# Replacements in a nanobody against a Sphingomonas dehydratase

An aspartate, flanked along its strand by a lysine and an arginine, marked the site on the target, 4a-hydroxytetrahydrobiopterin dehydratase from Sphingomonas. Around it, strands and loops mixed charged side chains with small ones such as alanine, valine and threonine.

Target sequence: MDIPDGWAASADGKAIDKSFAFADFSEAFGFLTRVAMHAEKIDHHPEFTSVWNKVDFRLTSHDASGVTDRDAALARAIDKLAGQ

Starting nanobody: EVQLQESGGGLVQAGGSLRLSCAASGRTSDILRMGWFRQAPGKEREFVAEITWGGYRKYYADSVKGRFTISRDNAKNTVYLQMNSLKPEDTAVYYCAAKGWFSREYDYWGQGTQVTVSS

Predicted starting complex, target first:
């Protein structure tokens, strides 16, 4: 399993997480909306915290009680959407 | 900076209960997550529980699920660990910790509070 740069193992070892920052709430929410649409398309959804211009994601596969290739794929998609 | 102060440790008999508190002060707006870790003599520090900003998501080590509950008092910037059905193997120094936004790991640590569970 190939975890993208910048994602870190959660404290319980069952997830990976990463924080992102944007210019303001509008940019952060727009980004989160695009992540949500992608997550729905692939039927794999993140946990997230959104406060003002910052978003933190926690990715895990509940049925596996840990991180799978689905989480790594979603992590890569999130990174691409943040770069656009 | 963020300062963390634990309280509530002590001696308790197996099967008993204890409630730990962790008060956060300083630049608390930097905090994304707060958690509890523990370290028994001669062992590595291990994760116990974590709560996110807002208090909606909580995570537990498998060894404590169903027995321990993490919670947060938003008005007091205080996180609690309710420990029920305590076992001798729960004996450890318990540390409160906080993870800031964009950090790869927990950056802020309290001094620890001793919990001793006797049989």
């Amino acid at each position: 399993m190939d975890i993208p740069d910048g994602w870190a193992a959660s404290a319980d070892g069952k997830a990976i997480d990463k924080s992102f920052a944007f210019a303001d709430f509008s940019e952060a929410f727009g980004f989160l909306t695009r992540v949500a649409m992608h997550a729905e398309k692939i039927d794999h959804h993140p946990e997230f915290t959104s406060v003002w211009n910052k978003v933190d994601f926690r990715l895990t596969s509940h049925d596996a009680s840990g991180v799978t290739d689905r989480d790594a794929a979603l992590a890569r998609a999130i990174d691409k959407l943040a770069g656009q | 900076e963020v300062q963390l102060q634990e309280s509530g440790g002590g001696l308790v008999q197996a099967g008993g209960s204890l409630r730990l508190s962790c008060a956060a002060s300083g630049r608390t707006s930097d905090i994304l997550r707060m958690g509890w870790f523990r370290q028994a003599p001669g062992k590595e520090r291990e994760f116990v529980a974590e709560i996110t900003w807002g208090g909606y998501r909580k995570y537990y080590a498998d060894s404590v699920k169903g027995r321990f509950t993490i919670s947060r008092d938003n008005a007091k910037n205080t996180v609690y660990l309710q420990m029920n059905s305590l076992k001798p193997e729960d004996t450890a120094v318990y540390y409160c910790a906080a993870k800031g936004w964009f950090s790869r790991e927990y950056d802020y640590w309290g001094q620890g509070t001793q919990v001793t569970v006797s049989s």

Every structure here was predicted, and every outcome was computed from the modelled interface rather than measured. Numbering runs sequentially along each chain and follows no antibody scheme. Target residues are marked as such, and all others belong to the binder.

At the start, the nanobody's binding loops (CDR1, CDR2 and CDR3) lay across the strands, with Leu32, Arg33 and Trp101 meeting that aspartate, target Asp56. Framework residues reached the loop carrying target Ala11, Asp12 and Lys14. A script chose the replacements, building each candidate on the best design so far.

## Leu32Tyr/Phe102Ser

Leu32 in CDR1 rested against target Asp56. Phe102 in CDR3 covered target Ser19, Phe20, Ala21 and Lys54, and its backbone hydrogen-bonded to that serine. With tyrosine and serine in their places, the candidate scored far below the starting design. It had no reliably predicted position on the target. Serine probably left the phenylalanine's patch uncovered, although the two replacements were not separated here.

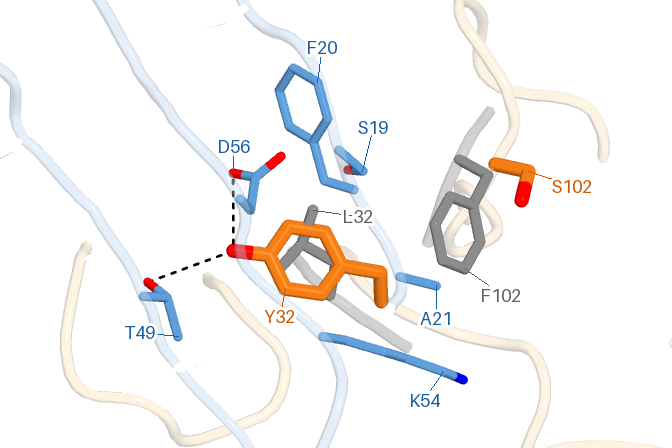
Leu32Tyr/Phe102Ser, with old side chains in gray, new ones in orange and target residues, including Ser19, Phe20 and Asp56, in blue. The close-ups each come from a single predicted structure, whose polar contacts are dashed; some don't hold up in repeat predictions, and the text doesn't count them.

## Tyr59Arg/Arg104Glu

Tyr59 in CDR2 hydrogen-bonded to target Glu47 and lay against target Arg58, while Arg104 in CDR3 touched target Ala8. Replacing them with arginine and glutamate gave a candidate that scored far below the start. The model could not settle on a binding arrangement. One possible cause was repulsion between the new Arg59 and target Arg58, but the charge reversal at 104 may also have contributed.

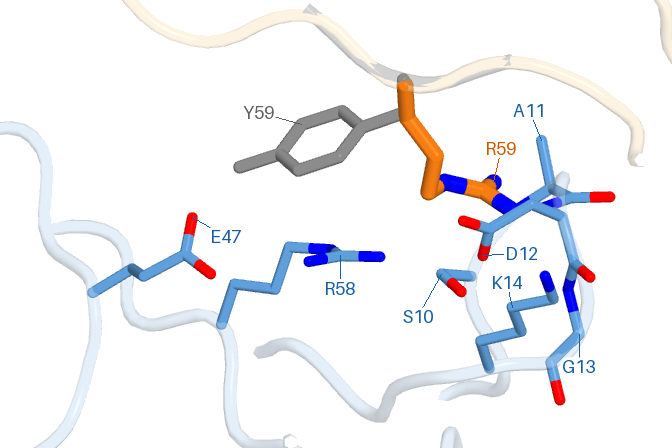
Tyr59Arg overlaid on the earlier design's pose, near target Asp12, Glu47 and Arg58.

## Leu32Asp/Lys99Ala

Aspartate replaced the leucine beside target Asp56, and alanine replaced Lys99, a CDR3 residue that formed a salt bridge with target Asp17. This pair scored far below the starting design, and its placement was too uncertain to show contacts. Adding a negative charge and removing a positive one plausibly made the binder a poorer match for these target aspartates.

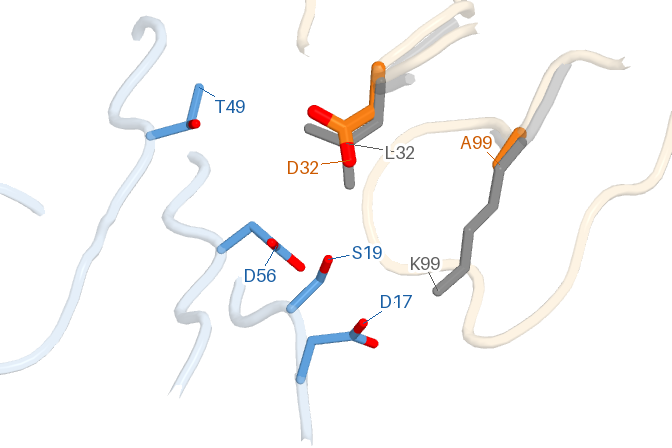
Leu32Asp/Lys99Ala overlaid on the earlier pose, with target Asp17 and Asp56.

## Glu50Val/Trp101Pro

Glu50 in CDR2 only grazed target Ala11, whereas Trp101 in CDR3 spread over target Thr49, Val51, Lys54, Val55 and Asp56. The candidate carrying valine and proline scored far below the start. No dependable complex emerged. Proline lacks tryptophan's broad surface and restricts the backbone, which made it the likelier culprit, though the valine could not be cleared.

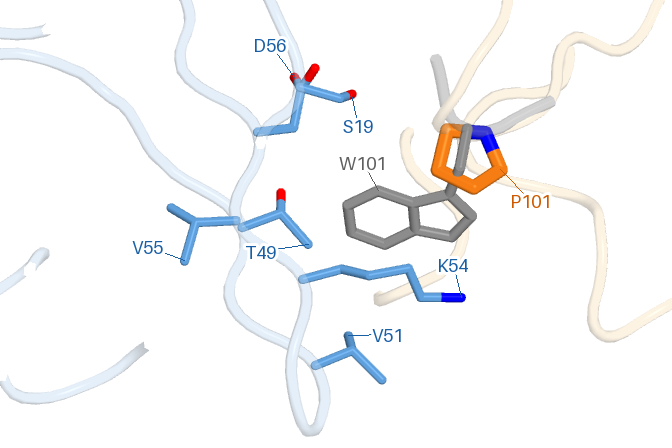
Trp101Pro overlaid on the earlier pose, facing target Thr49, Val51, Lys54 and Asp56.

## Leu32Gly/Tyr59Asn

Both side chains shrank: Leu32, which touched target Asp56, became glycine, and Tyr59, which met target Glu47 and Arg58, became asparagine. The result scored far below the starting design and could not be placed with confidence. Asparagine can form hydrogen bonds but may have lacked tyrosine's reach, and glycine offered no side chain for packing.

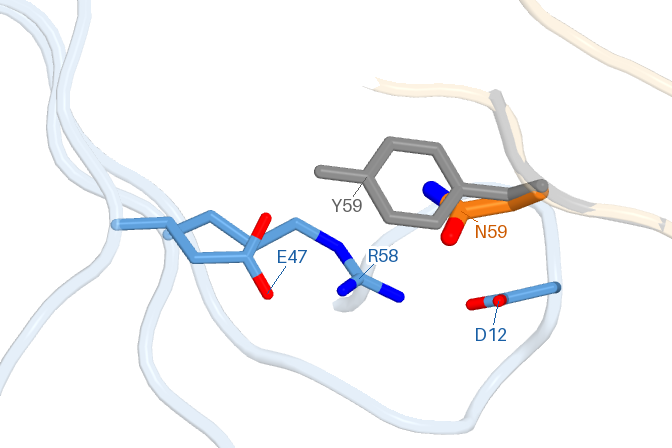
Tyr59Asn overlaid on the earlier pose, with target Asp12, Glu47 and Arg58.

## Phe102Gly

This single replacement removed the CDR3 ring that lay over target Ser19, Phe20, Ala21 and Lys54. It scored below the start. Gly102 kept only a faint contact with target Ser19, suggesting that the ring supplied useful packing and perhaps held the backbone in position for its hydrogen bond.

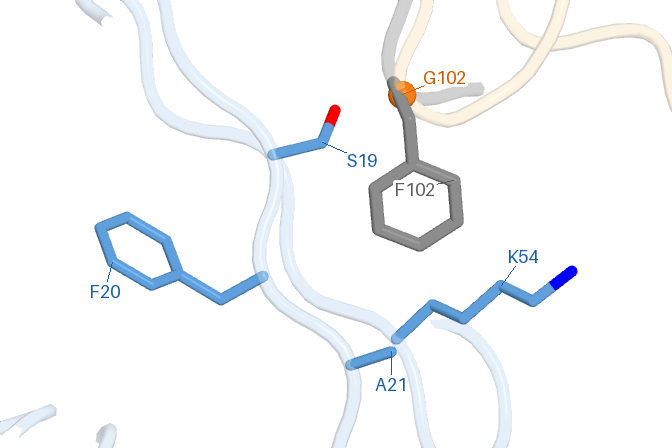
Phe102Gly beside target Ser19, Phe20, Ala21 and Lys54.

## Tyr59Arg/Phe102Gln

Arginine took the place of Tyr59 next to target Glu47 and Arg58, and glutamine took that of Phe102 on the patch around target Phe20. Together they scored far below the starting design. The prediction gave no trustworthy view of the new contacts. A positive charge near target Arg58 and a flexible polar group in place of a flat ring could each have been costly.

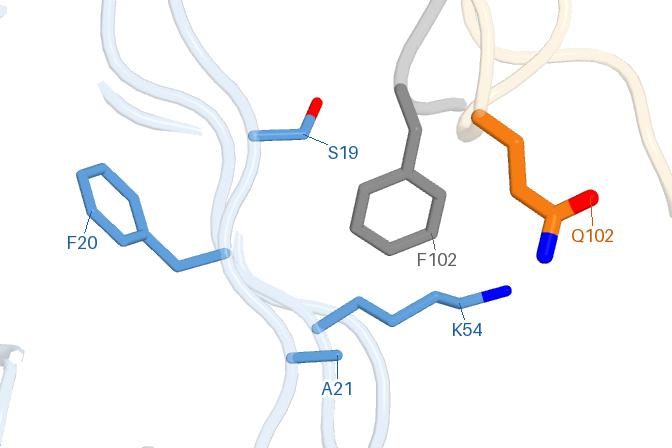
Phe102Gln overlaid on the earlier pose, with target Ser19, Phe20, Ala21 and Lys54.

## Phe102Gly/Arg104Ala

Within CDR3, glycine replaced the ring that covered target Ser19 through Ala21, and alanine replaced the arginine against target Ala8. The candidate scored below the start. Gly102 and Ala104 merely brushed target Ser19 and Ala8, respectively, and Trp53 in CDR2 lost its contact with target Val51. Phe102Gly alone had fared similarly, so the missing ring may have been enough to explain the decline.

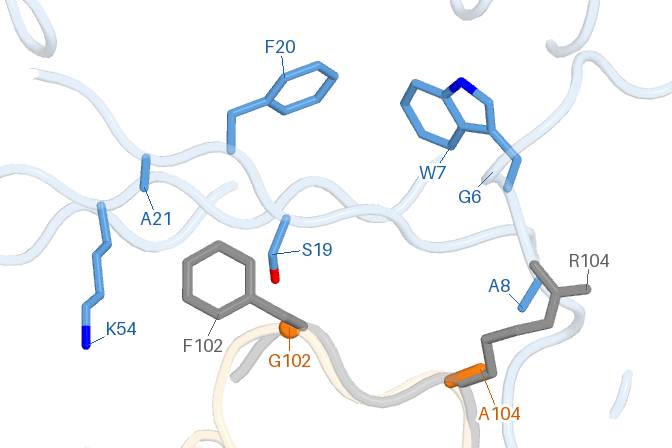
Phe102Gly/Arg104Ala with target Ala8, Ser19, Phe20 and Ala21.

## Trp101Ala

Trp101, whose rings lay across target Thr49, Val51, Lys54, Val55 and Asp56, became alanine with no accompanying replacement. The candidate scored far below the starting design, and its position on the target was too uncertain to assign contacts. A lone methyl group probably could not stand in for the broad indole that spanned these strands. The result also suggested that losing the tryptophan could by itself account for the outcome of Glu50Val/Trp101Pro.

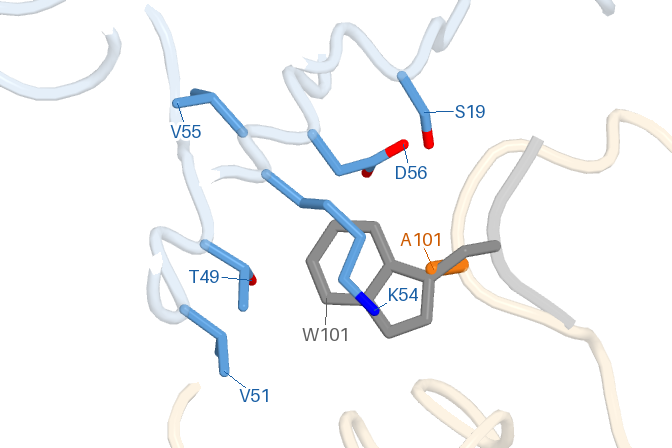
Trp101Ala overlaid on the earlier pose, with target Thr49, Val51, Lys54, Val55 and Asp56.

## Thr52Val/Gly54Ile

Neither Thr52 nor Gly54, both in CDR2, had a consistent contact with the target. With the more hydrophobic valine and isoleucine, the candidate scored above the start and became the best design so far, so both replacements were carried forward.

Val52 lightly touched target Thr49, Ile54 grazed target Thr49 and Val51, and Trp53 no longer packed against that valine. Added nonpolar surface may have suited the methyl groups of these target residues. Such light contacts explained the gain only weakly, and neither replacement could be credited alone.

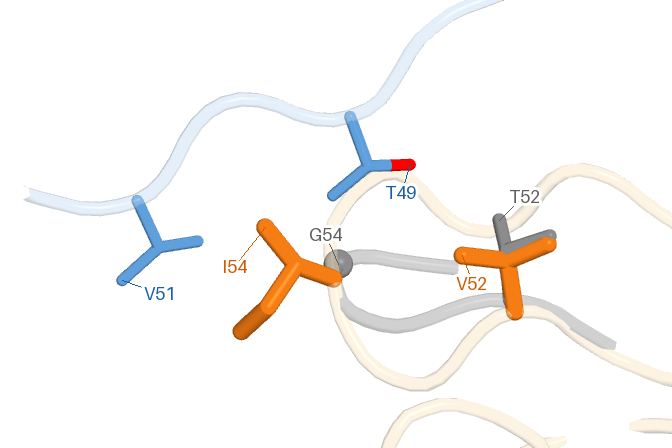
Thr52Val/Gly54Ile beside target Thr49 and Val51.

## Tyr59His/Lys99Glu

Tyr59 hydrogen-bonded to target Glu47 and leaned on target Arg58, while Lys99 paired with target Asp17. Histidine and glutamate at these positions scored below the best design so far. His59 packed against and hydrogen-bonded to target Arg58, and Glu99 had no lasting contact. New salt bridges joined Arg33 to target Asp17 and Glu50 to target Arg58, but apparently did not offset the lost interactions or the added negative charge.

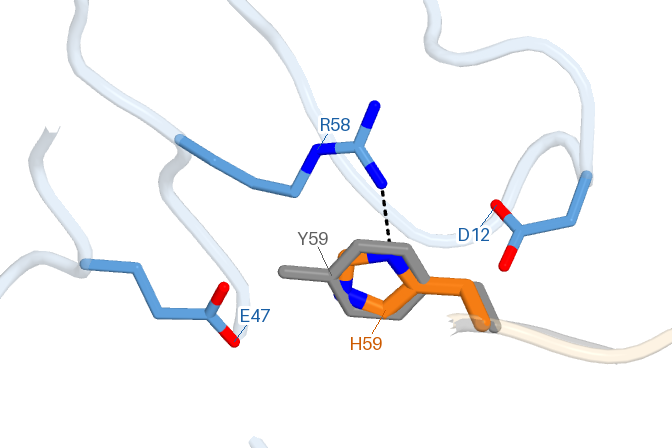
Tyr59His with target Asp12, Glu47 and Arg58.

## Phe102Gln

Phe102, still covering target Ser19, Phe20, Ala21 and Lys54, was changed to glutamine on its own. The candidate scored below the best design so far. Gln102 found no steady partner, Lys99 lost its salt bridge to target Asp17 as Arg33 gained one, and Tyr106 left target Ala11. Since neither glycine nor a sizeable polar side chain matched phenylalanine, this patch seemed to prefer a broad nonpolar surface.

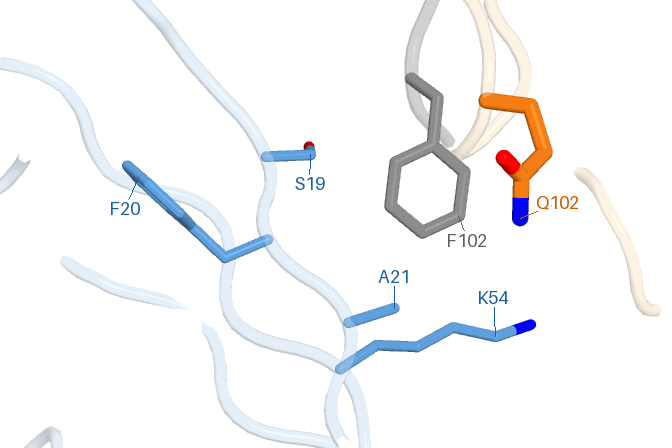
Phe102Gln near target Ser19, Phe20, Ala21 and Lys54.

## Leu32Gly/Arg104Tyr

In the best design so far, Leu32 touched target Thr49 and Asp56, and Arg104 lay on target Ala8 while hydrogen-bonding to the backbone of target Trp7. The glycine and tyrosine candidate scored below that design.

Gly32 made no stable contact, while Tyr104 packed against target Gly6 and Ala8 and bonded to that glycine's backbone. Arg33 displaced Lys99 as the partner of target Asp17, which now also had the like-charged Glu50 nearby. Arg57 lost a hydrogen bond to the backbone of target Phe48. The missing leucine packing may have mattered, but so broad a rearrangement left the cause open.

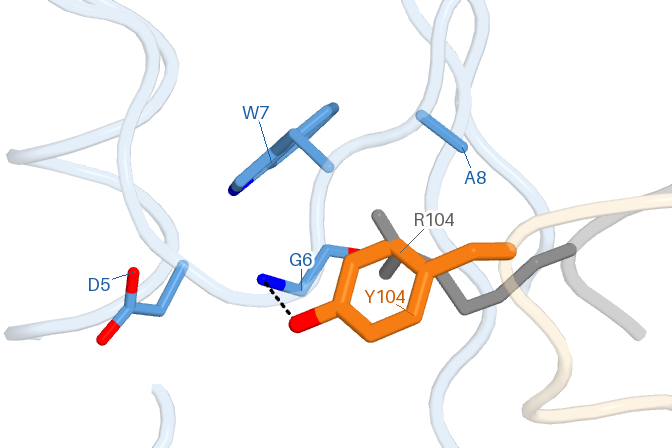
Arg104Tyr beside target Gly6, Trp7 and Ala8.

## Leu32Tyr/Tyr106Trp

Larger aromatics replaced Leu32, against target Thr49 and Asp56, and Tyr106 of CDR3, against target Ala11. The candidate scored about level with the best design so far and was not carried forward.

Tyr32 kept the leucine's partners and hydrogen-bonded to them, and Trp106 stayed on target Ala11. Elsewhere, Arg33 paired with target Asp17, Arg57 paired with target Asp56, and Trp53 returned to target Val51. Contacts were lost between Phe37 and target Ala11, Arg57 and target Phe48, and Lys99 and target Asp17. Gains and losses may have roughly cancelled.

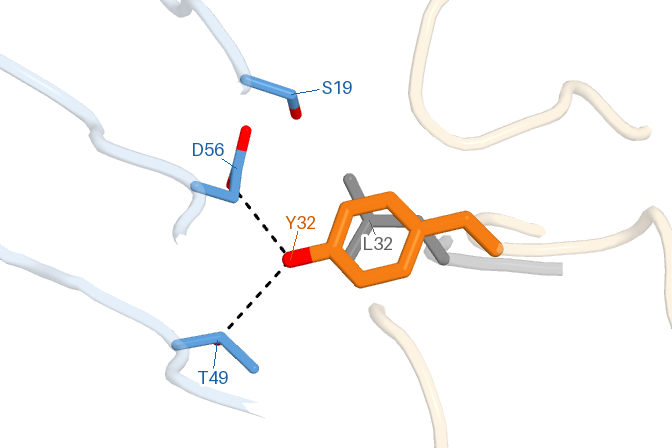
Leu32Tyr with target Ser19, Thr49 and Asp56.

## Trp101Ala/Phe102Glu

These neighboring CDR3 rings together covered the strand surface from target Thr49 and Asp56 across to target Phe20. Exchanging them for alanine and glutamate produced a candidate that scored far below the best design so far. No convincing bound arrangement was predicted, probably because much of the loop's packing surface had gone.

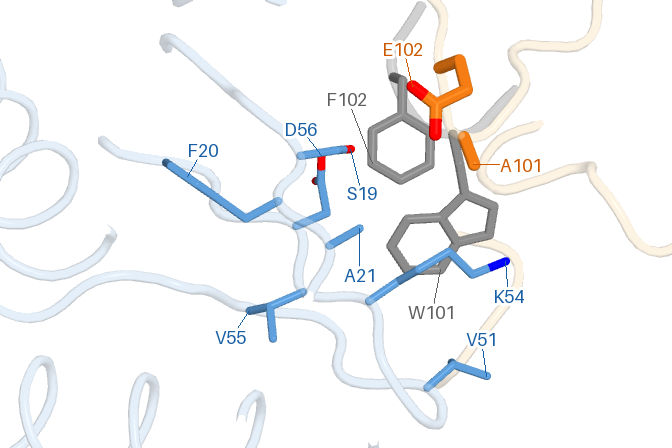
Trp101Ala/Phe102Glu overlaid on the earlier pose, with target Phe20, Val51, Lys54 and Asp56.

## Gly100Leu/Ser103Ala

Gly100 and Ser103 flanked the aromatic pair in CDR3 without steadily touching the target. With leucine and alanine there, the candidate scored above the best design so far, and both replacements were kept. The new residues made no regular target contact either, so the contacts did not explain the gain. One possibility was that the pair favored a loop shape that presented Trp101 and Phe102 well.

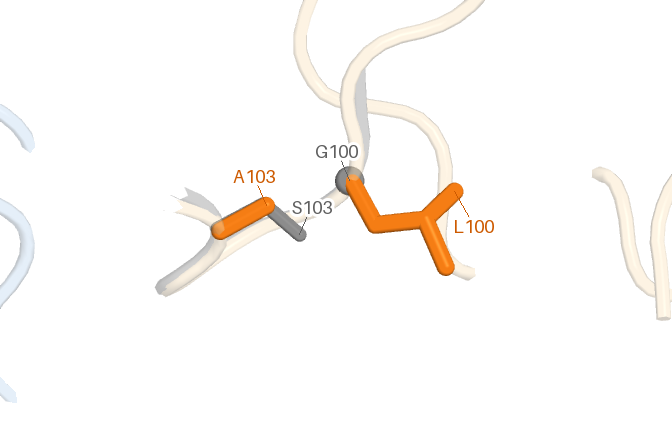
Gly100Leu/Ser103Ala, with no target residue near enough to be drawn.

## Phe102Gly

Glycine again replaced the ring over target Ser19, Phe20, Ala21 and Lys54, now in the loop containing Leu100 and Ala103. It scored below the best design so far. Gly102 only skimmed target Ser19, and Tyr106 lost its contact with target Ala11. The altered loop apparently still relied on the phenylalanine's packing.

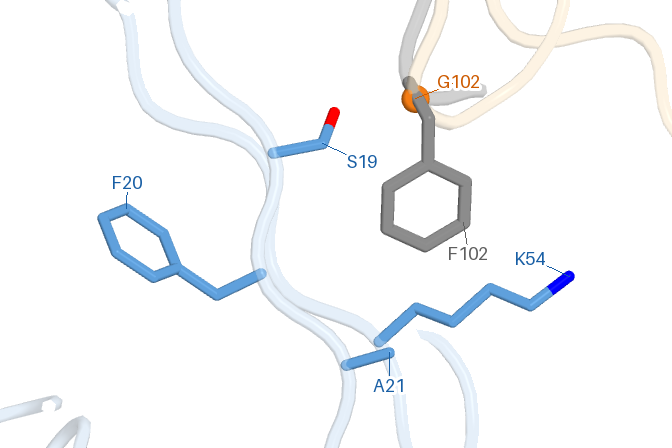
Phe102Gly with target Ser19, Phe20, Ala21 and Lys54.

## Arg57Ala

Arg57 in CDR2 lay against target Glu47 and formed a salt bridge with it. Trimming it to alanine gave a candidate that scored above the best design so far, and the replacement was retained.

Ala57 had no consistent contact, but Glu50 gained a salt bridge to target Arg58 and Leu32 regained contact with target Thr49, while Ile54 left target Val51. Removing a long, positive side chain may have let its neighbors settle more favorably. Exposed salt bridges often contribute little, because their charges are also well accommodated by water.

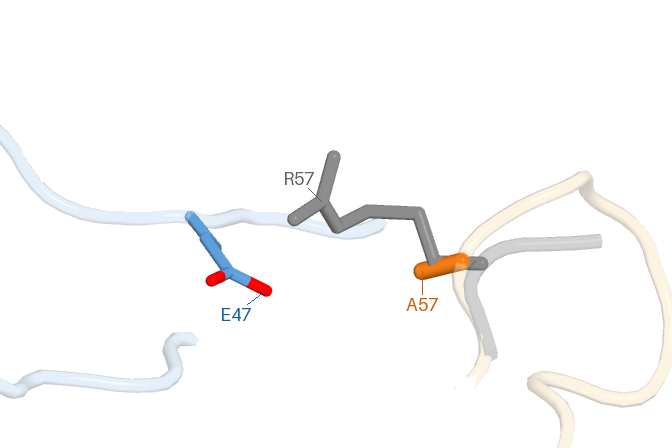
Arg57Ala beside target Glu47.

## Arg33Lys/Val52Phe

Arg33 in CDR1 bridged target Asp17 and Asp56, despite sitting near the positive target Arg58, and Val52 rested on target Thr49. Lysine and phenylalanine in their places scored far below the best design so far.

Lys33 kept only the salt bridge to target Asp17, and Phe52 made glancing contact with target Thr49 and Asp56. Also lost were the packing of Leu32 on target Thr49 and of Tyr59 on target Glu47, and the salt bridge from Glu50 to target Arg58. Lysine's compact amine may have been unable to span the aspartates as arginine's guanidinium did, and the bulky ring may have disturbed its neighbors. Their shares could not be separated.

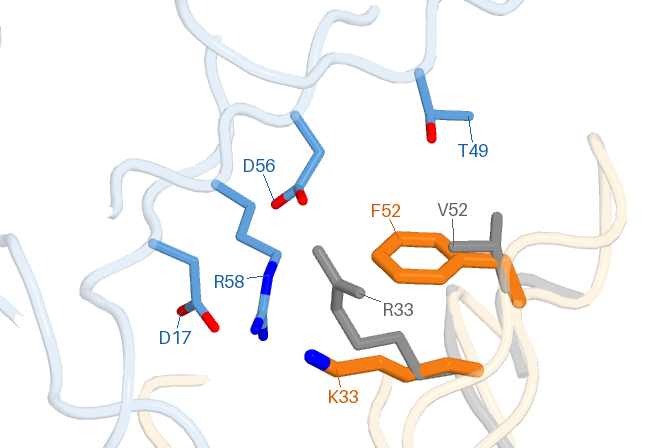
Arg33Lys/Val52Phe with target Asp17, Thr49, Asp56 and Arg58.

## Thr52Val/Gly54Ile/Arg57Ala/Gly100Leu/Ser103Ala

The best design overall combined these replacements. It scored far above the starting nanobody, and its interface was predicted with confidence.

Final sequence: EVQLQESGGGLVQAGGSLRLSCAASGRTSDILRMGWFRQAPGKEREFVAEIVWIGYAKYYADSVKGRFTISRDNAKNTVYLQMNSLKPEDTAVYYCAAKLWFAREYDYWGQGTQVTVSS

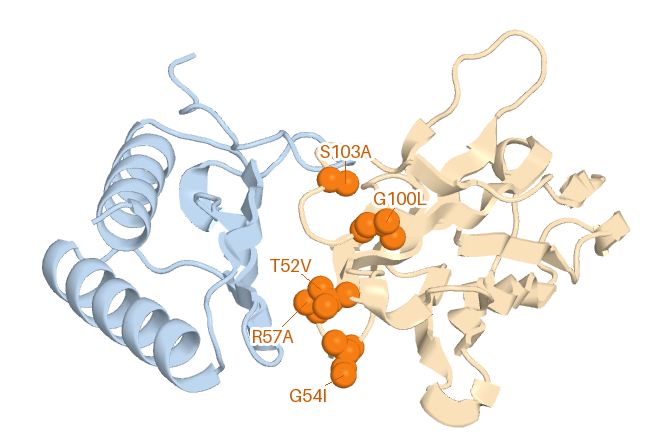
The whole final complex, with the target in pale blue, the binder in pale orange and side chains that differ from the start as orange spheres.

## What the target wanted from a binder

The predictions favored large aromatic side chains in CDR3: Trp101 over target Thr49, Val51 and Lys54 through Asp56, and Phe102 over target Ser19 through Ala21. Single replacements supported both, with the larger penalty for losing the tryptophan.

Around that core they favored arginine at 33 between target Asp17 and Asp56, tyrosine at 59 against target Glu47 and Arg58, and a sizeable uncharged residue at 32, although these positions were only tested in pairs. Lys99 also paired with target Asp17. Phe37, Phe47 and Tyr106 gathered around target Ala11, Asp62 met target Lys14, and Arg104 reached target Trp7 and Ala8.

The predicted gains came at the edges of the interface, from aliphatic residues at 52 and 54 together, at 100 and 103 together, and alanine at 57. The predictions argued against small or polar substitutes for the CDR3 rings. Less certainly, they also disfavored acids at 32 or 99, arginine at 59, and lysine at 33 combined with a bulky ring at 52.